Scientist: The target is a PilZ domain-containing protein from unclassified Acidobacteriota, with this sequence: MPEPNRRSSERRRVPRIKVDFPVTVNWGRKQYKWRAEEFSEYGILLVAPQKELVGQEISIQLTLEPPDTPLALQGMVVYSIAAGLGVRFKNVSPQQQAILTHYVQERGIGIAKPSSTKGKQPSA

The starting antibody Fv, numbered sequentially along its heavy chain (HC) and light chain (LC), is: VH: QVQLQQPGAELVKPGASVKLSCKASGYDFTRLNINWVKQRPGQGLEWIGNIFLPVIKIHYNEKFKNKATLTVDTSSSTAYMQLSSLTSDDSAVYYCANIHALFDYWGQGTLVTVSA VL: DIVMTQAAPSVPVTPGESVSISCRSSKSFVHNDGTILLYWFLQRPGQSPQLLIYRVSNRYSGVPDRFSGSGSGTAFTLRISRVEAEDVGVYYCLQKGSRQYTFGAGTKLELK

Predicted starting complex, target first:
């Protein structure tokens, strides 16, 4: 499947934030220490030169501040651009999803109100 | 509508303990923090600590770590704070609150009065 | 441990005036993504606190645009243009560090 223009696809679907924090990436027996440049609930842009990783699964270790909660995520490297590698998160548990969502919402991105567990939606 | 419901008042004796409740409704309790805040009469706000519900992670203000114990009951959407070894310095209003950029709701506070 | 200082315990104001409220931190609390989680709250008499500003300069939903926040490093300012009677109360800054949150002591806005 061809790699779509990353910028146009992501503008239509999910807002991203600019970030600058360390990330540890593992691929097989190799470990890389890179930095994240963009972040969303569903993916991350890594400042990384390793174009051969496109199409590969990687593991990503990072700590979001706050709430200072470590995460070990799986991801698929889906594209390479001059700025780095675009990664889509995979197999995100509900707990991990809640941590990701809380982080981006604290930065003022996402749904205006959280969903209710009582089955009642917020009014329009 | 979102509510954090707290009892209005507690009258307690020195040396006793009290357990304050904060019942959430109108949102998914398991997705946000609950923070606890102390305010003595005529005084400012002091952050006591919080629970990050998605992973039940608790942080305390160092000043309160031997005074307050934070717990939750997710089945009843209720957060609790127990205050131990009460003294007159513990007489205050205690709020529970989300304190969140997109979701800021506060209880009305529980007035704790420590009196012999 | 980060101390938040609001040097003015009260600020008298005439309705229609503009006012600034200052908050200073004892050290930087910039997160590893460049974010500064500096918040401003208003507590009106007899009420619970309410959020006005998050992340230094962003208005919480429903907050009038006469409220604005600014700052960098360790110095932060809440500005209220054209003060109204309903703006009376105590204003608190809050830092949301990674594990510890700290309020300033508050600045009471009073009508002259």
């Amino acid at each position: 499947m061809p790699e779509p223009n990353r910028r146009s696809s992501e503008r239509r679907r999910v807002p991203r934030i600019k970030v600058d924090f360390p990330v540890t990436v593992n691929w097989g027996r190799k470990q890389y220490k890179w930095r994240a440049e963009e972040f969303s609930e569903y993916g991350i842009l890594l400042v990384a030169p390793q174009k051969e990783l496109v199409g590969q699964e990687i593991s990503i270790q990072l700590t979001l501040e706050p709430p200072d909660t470590p995460l070990a995520l799986q991801g698929m490297v889906v594209y390479s651009i001059a700025a780095g590698l675009g990664v889509r998160f995979k197999n995100v548990s509900p707990q991990q999803q809640a941590i990701l969502t809380h982080y981006v919402q604290e930065r003022g991105i996402g749904i205006a109100k959280p969903s209710s567990t009582k089955g009642k939606q917020p009014s329009a | 509508q979102v509510q954090l419901q707290q009892p209005g008042a507690e009258l307690v004796k020195p040396g006793a303990s009290v357990k304050l409740s904060c019942k959430a409704s109108g949102y998914d309790f398991t997705r946000l923090n609950i923070n606890w805040v102390k305010q003595r009469p005529g005084q400012g706000l002091e952050w006591i600590g919080n629970i990050f519900l998605p992973v039940i992670k608790i942080h305390y203000n160092e000043k309160f770590k031997n005074k307050a114990t934070l717990t939750v009951d997710t089945s009843s959407s209720t957060a609790y704070m127990q205050l131990s070894s009460l003294t007159s310095d513990d007489s205050a209003v205690y709020y529970c609150a989300n304190i969140h950029a997109l979701f800021d709701y506060w209880g009305q506070g529980t007035l704790v009065t420590v009196s012999a | 441990d980060i101390v938040m200082t609001q040097a003015a315990p009260s600020v008298p104001v005439t309705p229609g005036e503009s006012v600034s409220i200052s908050c200073r931190s004892s050290k930087s609390f910039v997160h590893n993504d460049g974010t500064i989680l500096l918040y401003w709250f208003l507590q009106r008499p007899g009420q619970s606190p309410q959020l006005l500003i998050y992340r230094v300069s962003n208005r919480y939903s429903g907050v009038p645009d006469r409220f604005s926040g600014s700052g960098s490093g360790t110095a932060f300012t809440l500005r209220i243009s054209r003060v109204e009677a309903e703006d009376v109360g105590v204003y608190y800054c809050l830092q949301k560090g990674s594990r510890q949150y700290t309020f300033g002591a508050g600045t009471k806005l009073e009508l002259k």

Colleague: Every structure here is a model, and every gain, loss or lack of change is a computational estimate rather than a measurement.

Scientist: What does LC K96Y do, in CDR-L3?

Colleague: Predicted affinity is essentially unchanged. The lysine's salt bridge to target E106 gives way to tyrosine packing on target P66, while HC A101 and LC R55 gain hydrogen bonds to E106. These may offset the lost bridge. The starting sequence remains the working design.

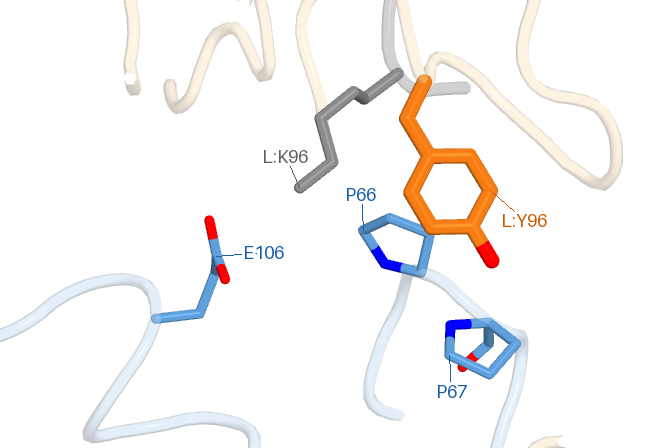
LC K96Y near target P66, P67 and E106, with the old side chain gray, the new one orange and target residues blue. Throughout, dashed lines are the polar contacts of just the one model drawn; the description keeps to bonds found in a majority of the models.

Scientist: What about HC N33L/L102K with LC N32R?

Colleague: This mutant is computed to be favorable and becomes the working design. In CDR-H1, HC L33 packs against target H102, which the asparagine only grazed. HC K102 keeps the leucine's contact with target Q105. In CDR-L1, LC R32 goes beyond the old packing on target E65, forming salt bridges to both E65 and D68. Arginine suits that acidic loop, but the three contributions can't be separated.

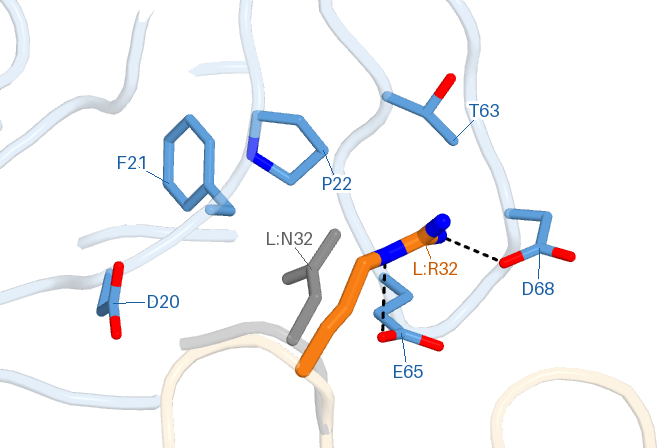
LC N32R with target D20, F21, P22, T63, E65 and D68.

Scientist: And LC R32T/R55A?

Colleague: It is computed to be neutral, so the working design stands. Threonine trades the salt bridges for hydrogen bonding to target E65. Alanine in CDR-L2 gives up the arginine's hydrogen bonds to the backbone of target E106 and R107. HC H100 gains a hydrogen bond to E106, perhaps compensating, but neither arginine seems essential at this stage.

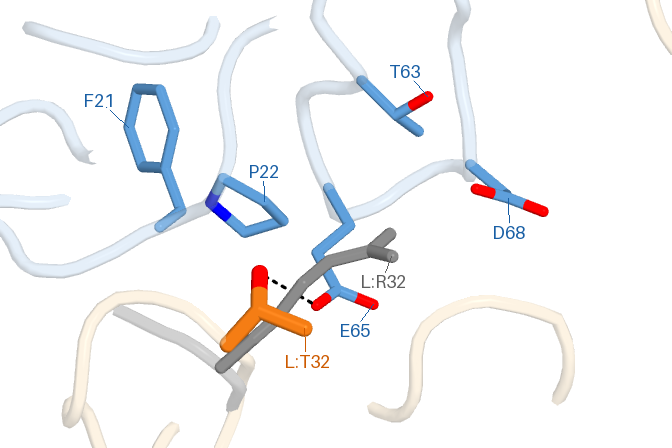
LC R32T with target F21, P22, T63, E65 and D68.

Scientist: How does HC F52I with LC D33E/G97S fare?

Colleague: Predicted affinity is lower, and none is kept. In CDR-H2, isoleucine still touches target P67 and I99 and adds T69, but loses the phenylalanine's contact with H102. LC E33 retains the salt bridge to target R107 but drops the hydrogen bond to Y103. LC S97, like the glycine, hardly reaches target P66. Losing the ring may matter, though no mutation is isolated.

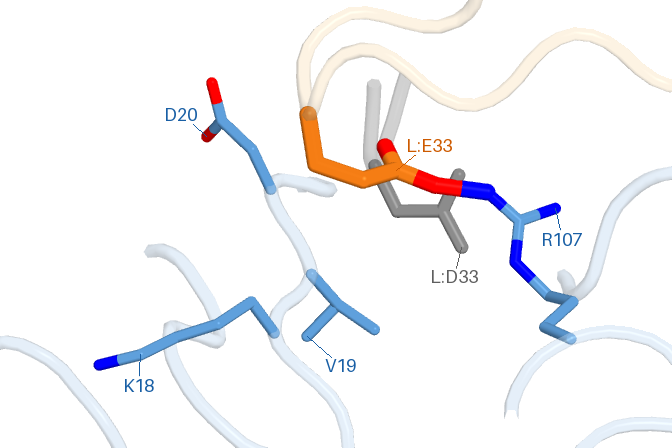
LC D33E with target K18, V19, D20 and R107, the old binder overlaid on the new pose.

Scientist: What happens with LC H31K alone?

Colleague: Predicted affinity is higher, and the lysine joins the working design. The local contacts don't explain why: histidine packed on target E65 and P66, whereas lysine sits near the like-charged R107. The gain may come from shifts elsewhere, as HC F52 picks up target P66, and HC V55 and K57 pick up P67.

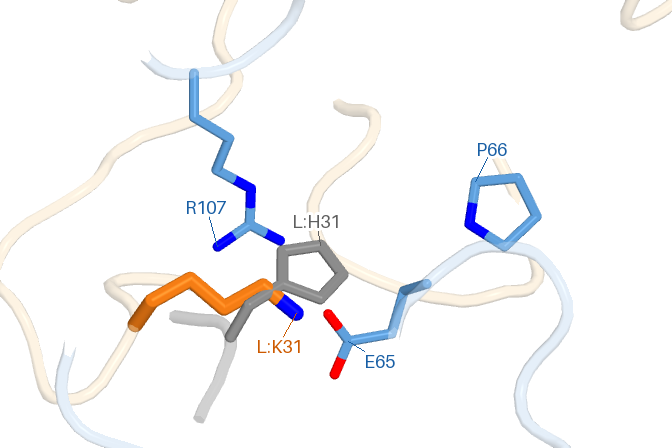
LC H31K with target E65, P66 and R107.

Scientist: Suppose LC D33E is paired with HC F103R?

Colleague: The pair is computed to be favorable, and both are carried forward. In CDR-H3, arginine hydrogen-bonds to target Q105, which phenylalanine only brushed. By now LC D33 contacts only target V19; the longer glutamate also packs on K18 and restores the salt bridge to R107. Extra reach plausibly helps at both sites, though D33E has now appeared in both a gain and a loss.

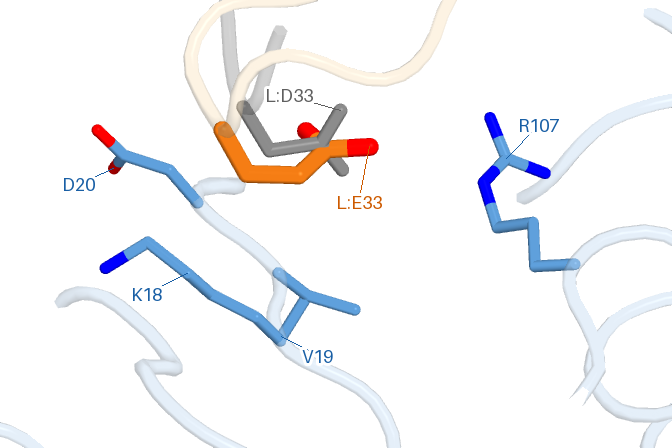
LC D33E with target K18, V19, D20 and R107.

Scientist: What of HC H59D with LC T35R?

Colleague: Predicted affinity is much lower, so both are dropped. HC H59 packed on target P67 and hydrogen-bonded to its backbone and to D68. Aspartate loses nearly all of that and brings negative charge toward an acidic loop. LC R35 hydrogen-bonds to the backbone of target K18 and R107, but places positive charge beside R107, which threonine scarcely touched. Either charge could be costly.

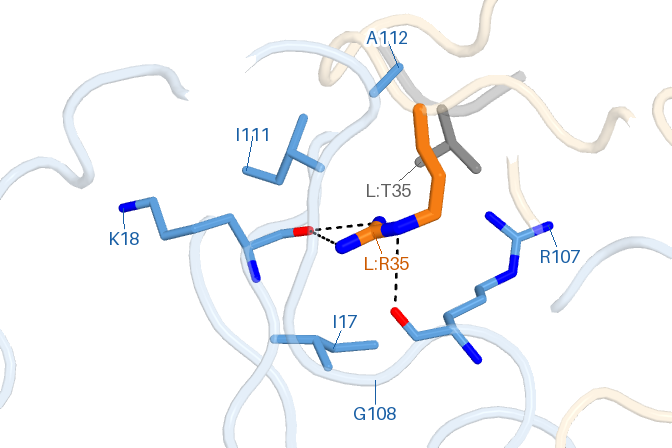
LC T35R with target I17, K18, R107, G108, I111 and A112.

Scientist: And HC H100Y, in CDR-H3?

Colleague: That is computed to be unfavorable, and histidine stays. Tyrosine keeps the contacts with target H102, Q105 and E106, even adding a hydrogen bond to Q105. However, HC H59 loses its hydrogen bond to target D68, and LC Y39 its packing on E106. The larger ring may disturb the fit against this helix.

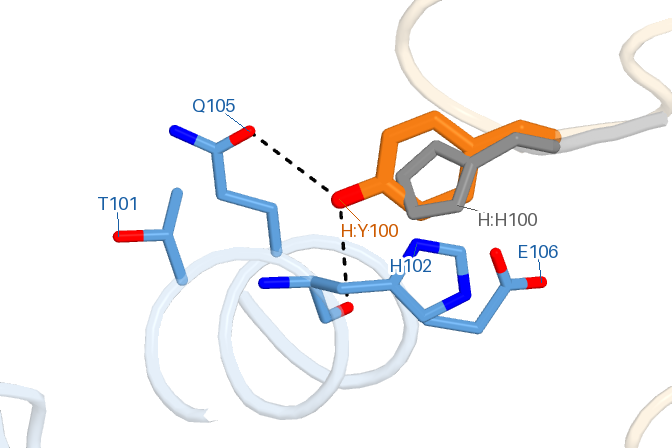
HC H100Y with target T101, H102, Q105 and E106.

Scientist: How about HC F52L with LC Y39S?

Colleague: Predicted affinity is far lower, and the working design keeps both rings. HC F52 spanned target P66, T69, I99 and H102, linking a loop to the helix; leucine reaches only T69. LC Y39 packed on and hydrogen-bonded to target E106, while serine makes no lasting contact. Both replacements seem too small for the job.

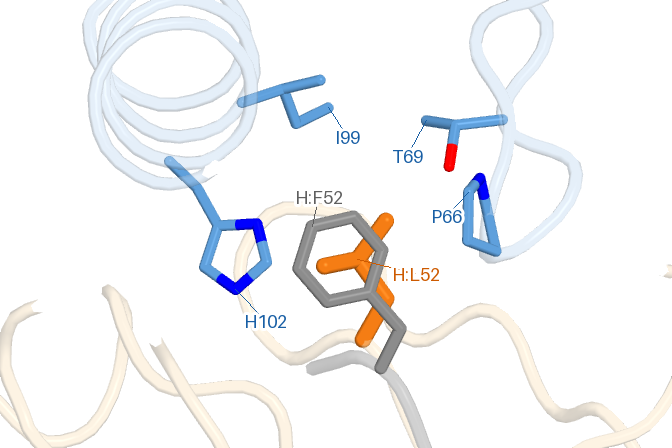
HC F52L with target P66, T69, I99 and H102.

Scientist: What does LC R32Y/R99F give?

Colleague: A lower predicted affinity, so neither is adopted. In the working design, LC R32 now forms a salt bridge with target D20, despite lying near target R35, and LC R99 forms one with D68. Tyrosine instead packs on target F21, and phenylalanine on D68. Aromatic packing appears a poor substitute for pairing with these acids.

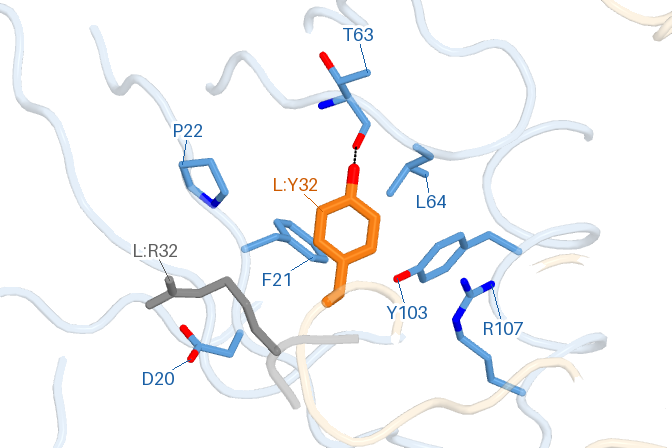
LC R32Y with target D20, F21, P22, T63, L64, Y103 and R107, the old binder overlaid on the new pose.

Scientist: And HC A101S with LC E33N?

Colleague: This mutant is computed to be strongly unfavorable and is set aside. Serine keeps the alanine's backbone hydrogen bond to target E106 and adds bonds to E106 and the Q105 backbone. Asparagine still packs on target K18 and V19 and bonds to the K18 backbone, but the salt bridge to R107 disappears. That lost charge is a likely cause, although the serine could also contribute.

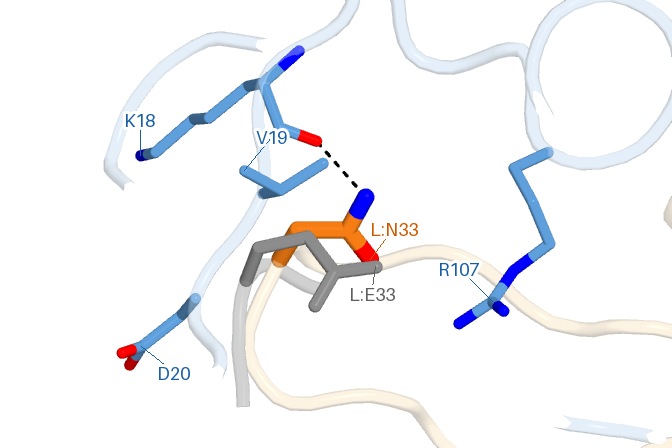
LC E33N with target K18, V19, D20 and R107.

Scientist: What about LC T35L by itself?

Colleague: Predicted affinity is lower, so threonine stays. Leucine packs on target R107, which threonine only skimmed, but HC H59 loses its bond to the target P67 backbone and LC Y39 its packing on E106. Added bulk here may nudge the antibody off more useful contacts.

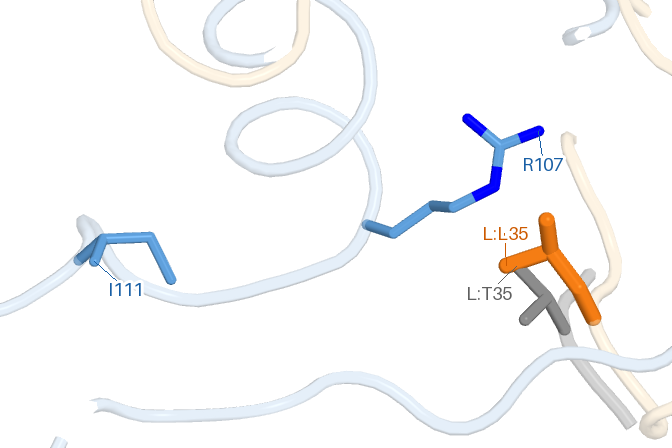
LC T35L with target R107 and I111.

Scientist: How does HC F52Y do with LC R32Y?

Colleague: It is computed to be highly unfavorable, leaving the working design as it is. HC Y52 keeps target T69, I99 and H102 but swaps P66 for P67, and neighboring HC P54 and V55 lose contact with target A98 and I99. LC Y32 packs on target V19, D20 and F21 without the arginine's salt bridge. The extra hydroxyl at HC 52 may fit this largely nonpolar patch poorly, but its effect isn't isolated.

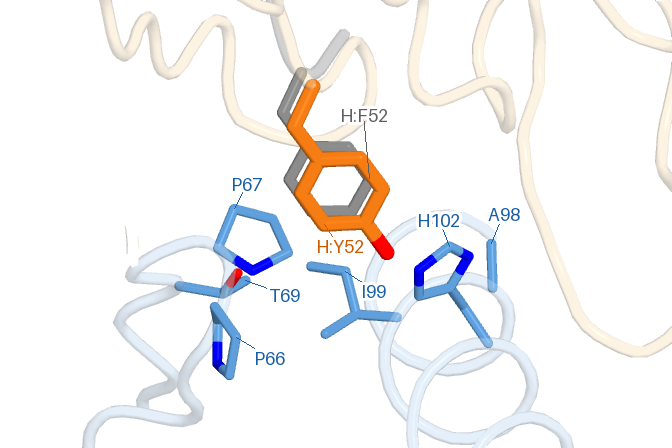
HC F52Y with target P66, P67, T69, A98, I99 and H102.

Scientist: And HC K57N with LC R32G/T35I?

Colleague: Predicted affinity is lower, and all three are dropped. HC N57 hydrogen-bonds to the target P67 backbone, where lysine only grazed D68, and LC I35 adds packing on target R107. But glycine gives up the salt bridge to target D20, while LC E33 loses its bridge to R107 and ends up near D20. The arginine may have been keeping those two acids from repelling each other.

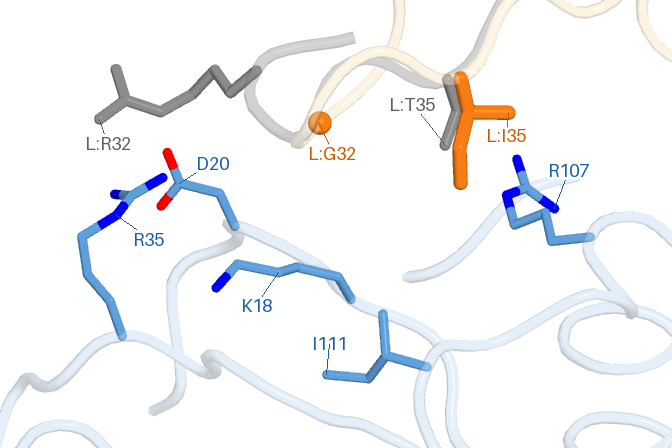
LC R32G/T35I with target K18, D20, R35, R107 and I111.

Scientist: What does LC R55Y do?

Colleague: Predicted affinity is much lower, so arginine stays. Tyrosine preserves the hydrogen bonds to the backbone of target E106 and R107 and adds packing on E106 and I109, so its own contacts don't explain the drop. Since alanine was tolerated in an earlier double mutant, the rigid ring may be more of a problem than the missing charge.

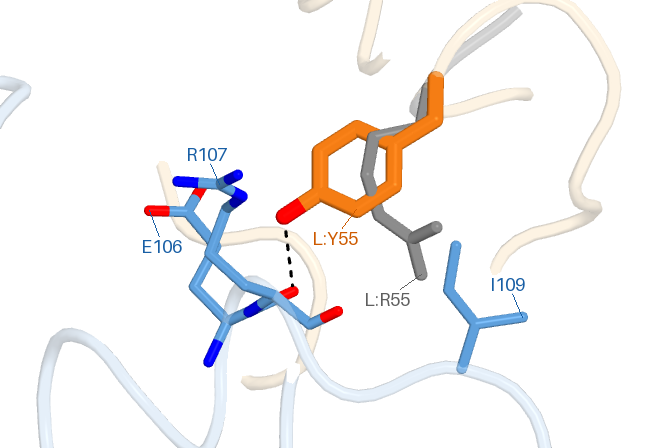
LC R55Y with target E106, R107 and I109, the old binder overlaid on the new pose.

Scientist: Which design is best overall?

Colleague: The one carrying HC N33L/L102K/F103R and LC H31K/N32R/D33E. Its predicted affinity is far higher than at the start, and its interface is modelled with confidence. The sequence is: VH: QVQLQQPGAELVKPGASVKLSCKASGYDFTRLLINWVKQRPGQGLEWIGNIFLPVIKIHYNEKFKNKATLTVDTSSSTAYMQLSSLTSDDSAVYYCANIHAKRDYWGQGTLVTVSA VL: DIVMTQAAPSVPVTPGESVSISCRSSKSFVKREGTILLYWFLQRPGQSPQLLIYRVSNRYSGVPDRFSGSGSGTAFTLRISRVEAEDVGVYYCLQKGSRQYTFGAGTKLELK

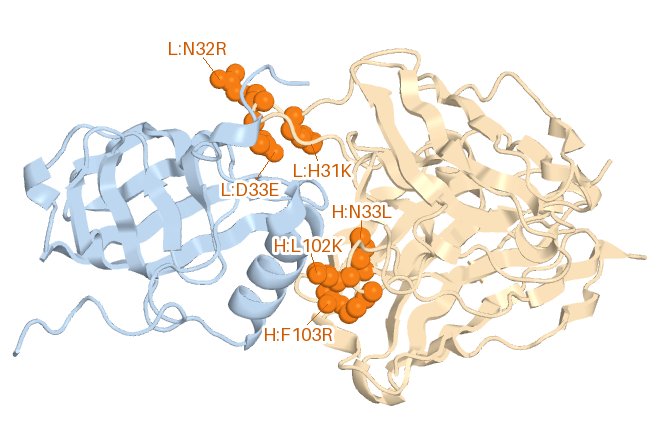
The whole final complex, with the target pale blue, the binder pale orange and side chains that differ from the start as orange spheres.

Scientist: So what does this target want from a binder?

Colleague: The predictions favor nonpolar packing flanked by paired charges. Phenylalanine at HC 52 and leucine at HC 33 link target P66 to H102, while HC P54 and V55 cover target I99. Along the same helix, HC H100, A101, K102 and R103 engage target Q105 and E106, with LC Y39 also holding E106. HC H59 hydrogen-bonds to target P67 and D68.

Basic side chains suit the target's acids: in the final model LC K31 pairs with E65, LC R32 with D20, and LC R99 with D68. Target R107 is best met by an acid, glutamate at LC 33.

The predictions argue most directly against extra bulk at LC 35 and tyrosine at HC 100 or LC 55, each unfavorable alone despite adding contacts. Less certainly, since these came in combinations, they disfavor replacing HC F52, shrinking LC Y39, putting an acid at HC 59, or removing the charges at LC 32, 33 and 99 in the final design.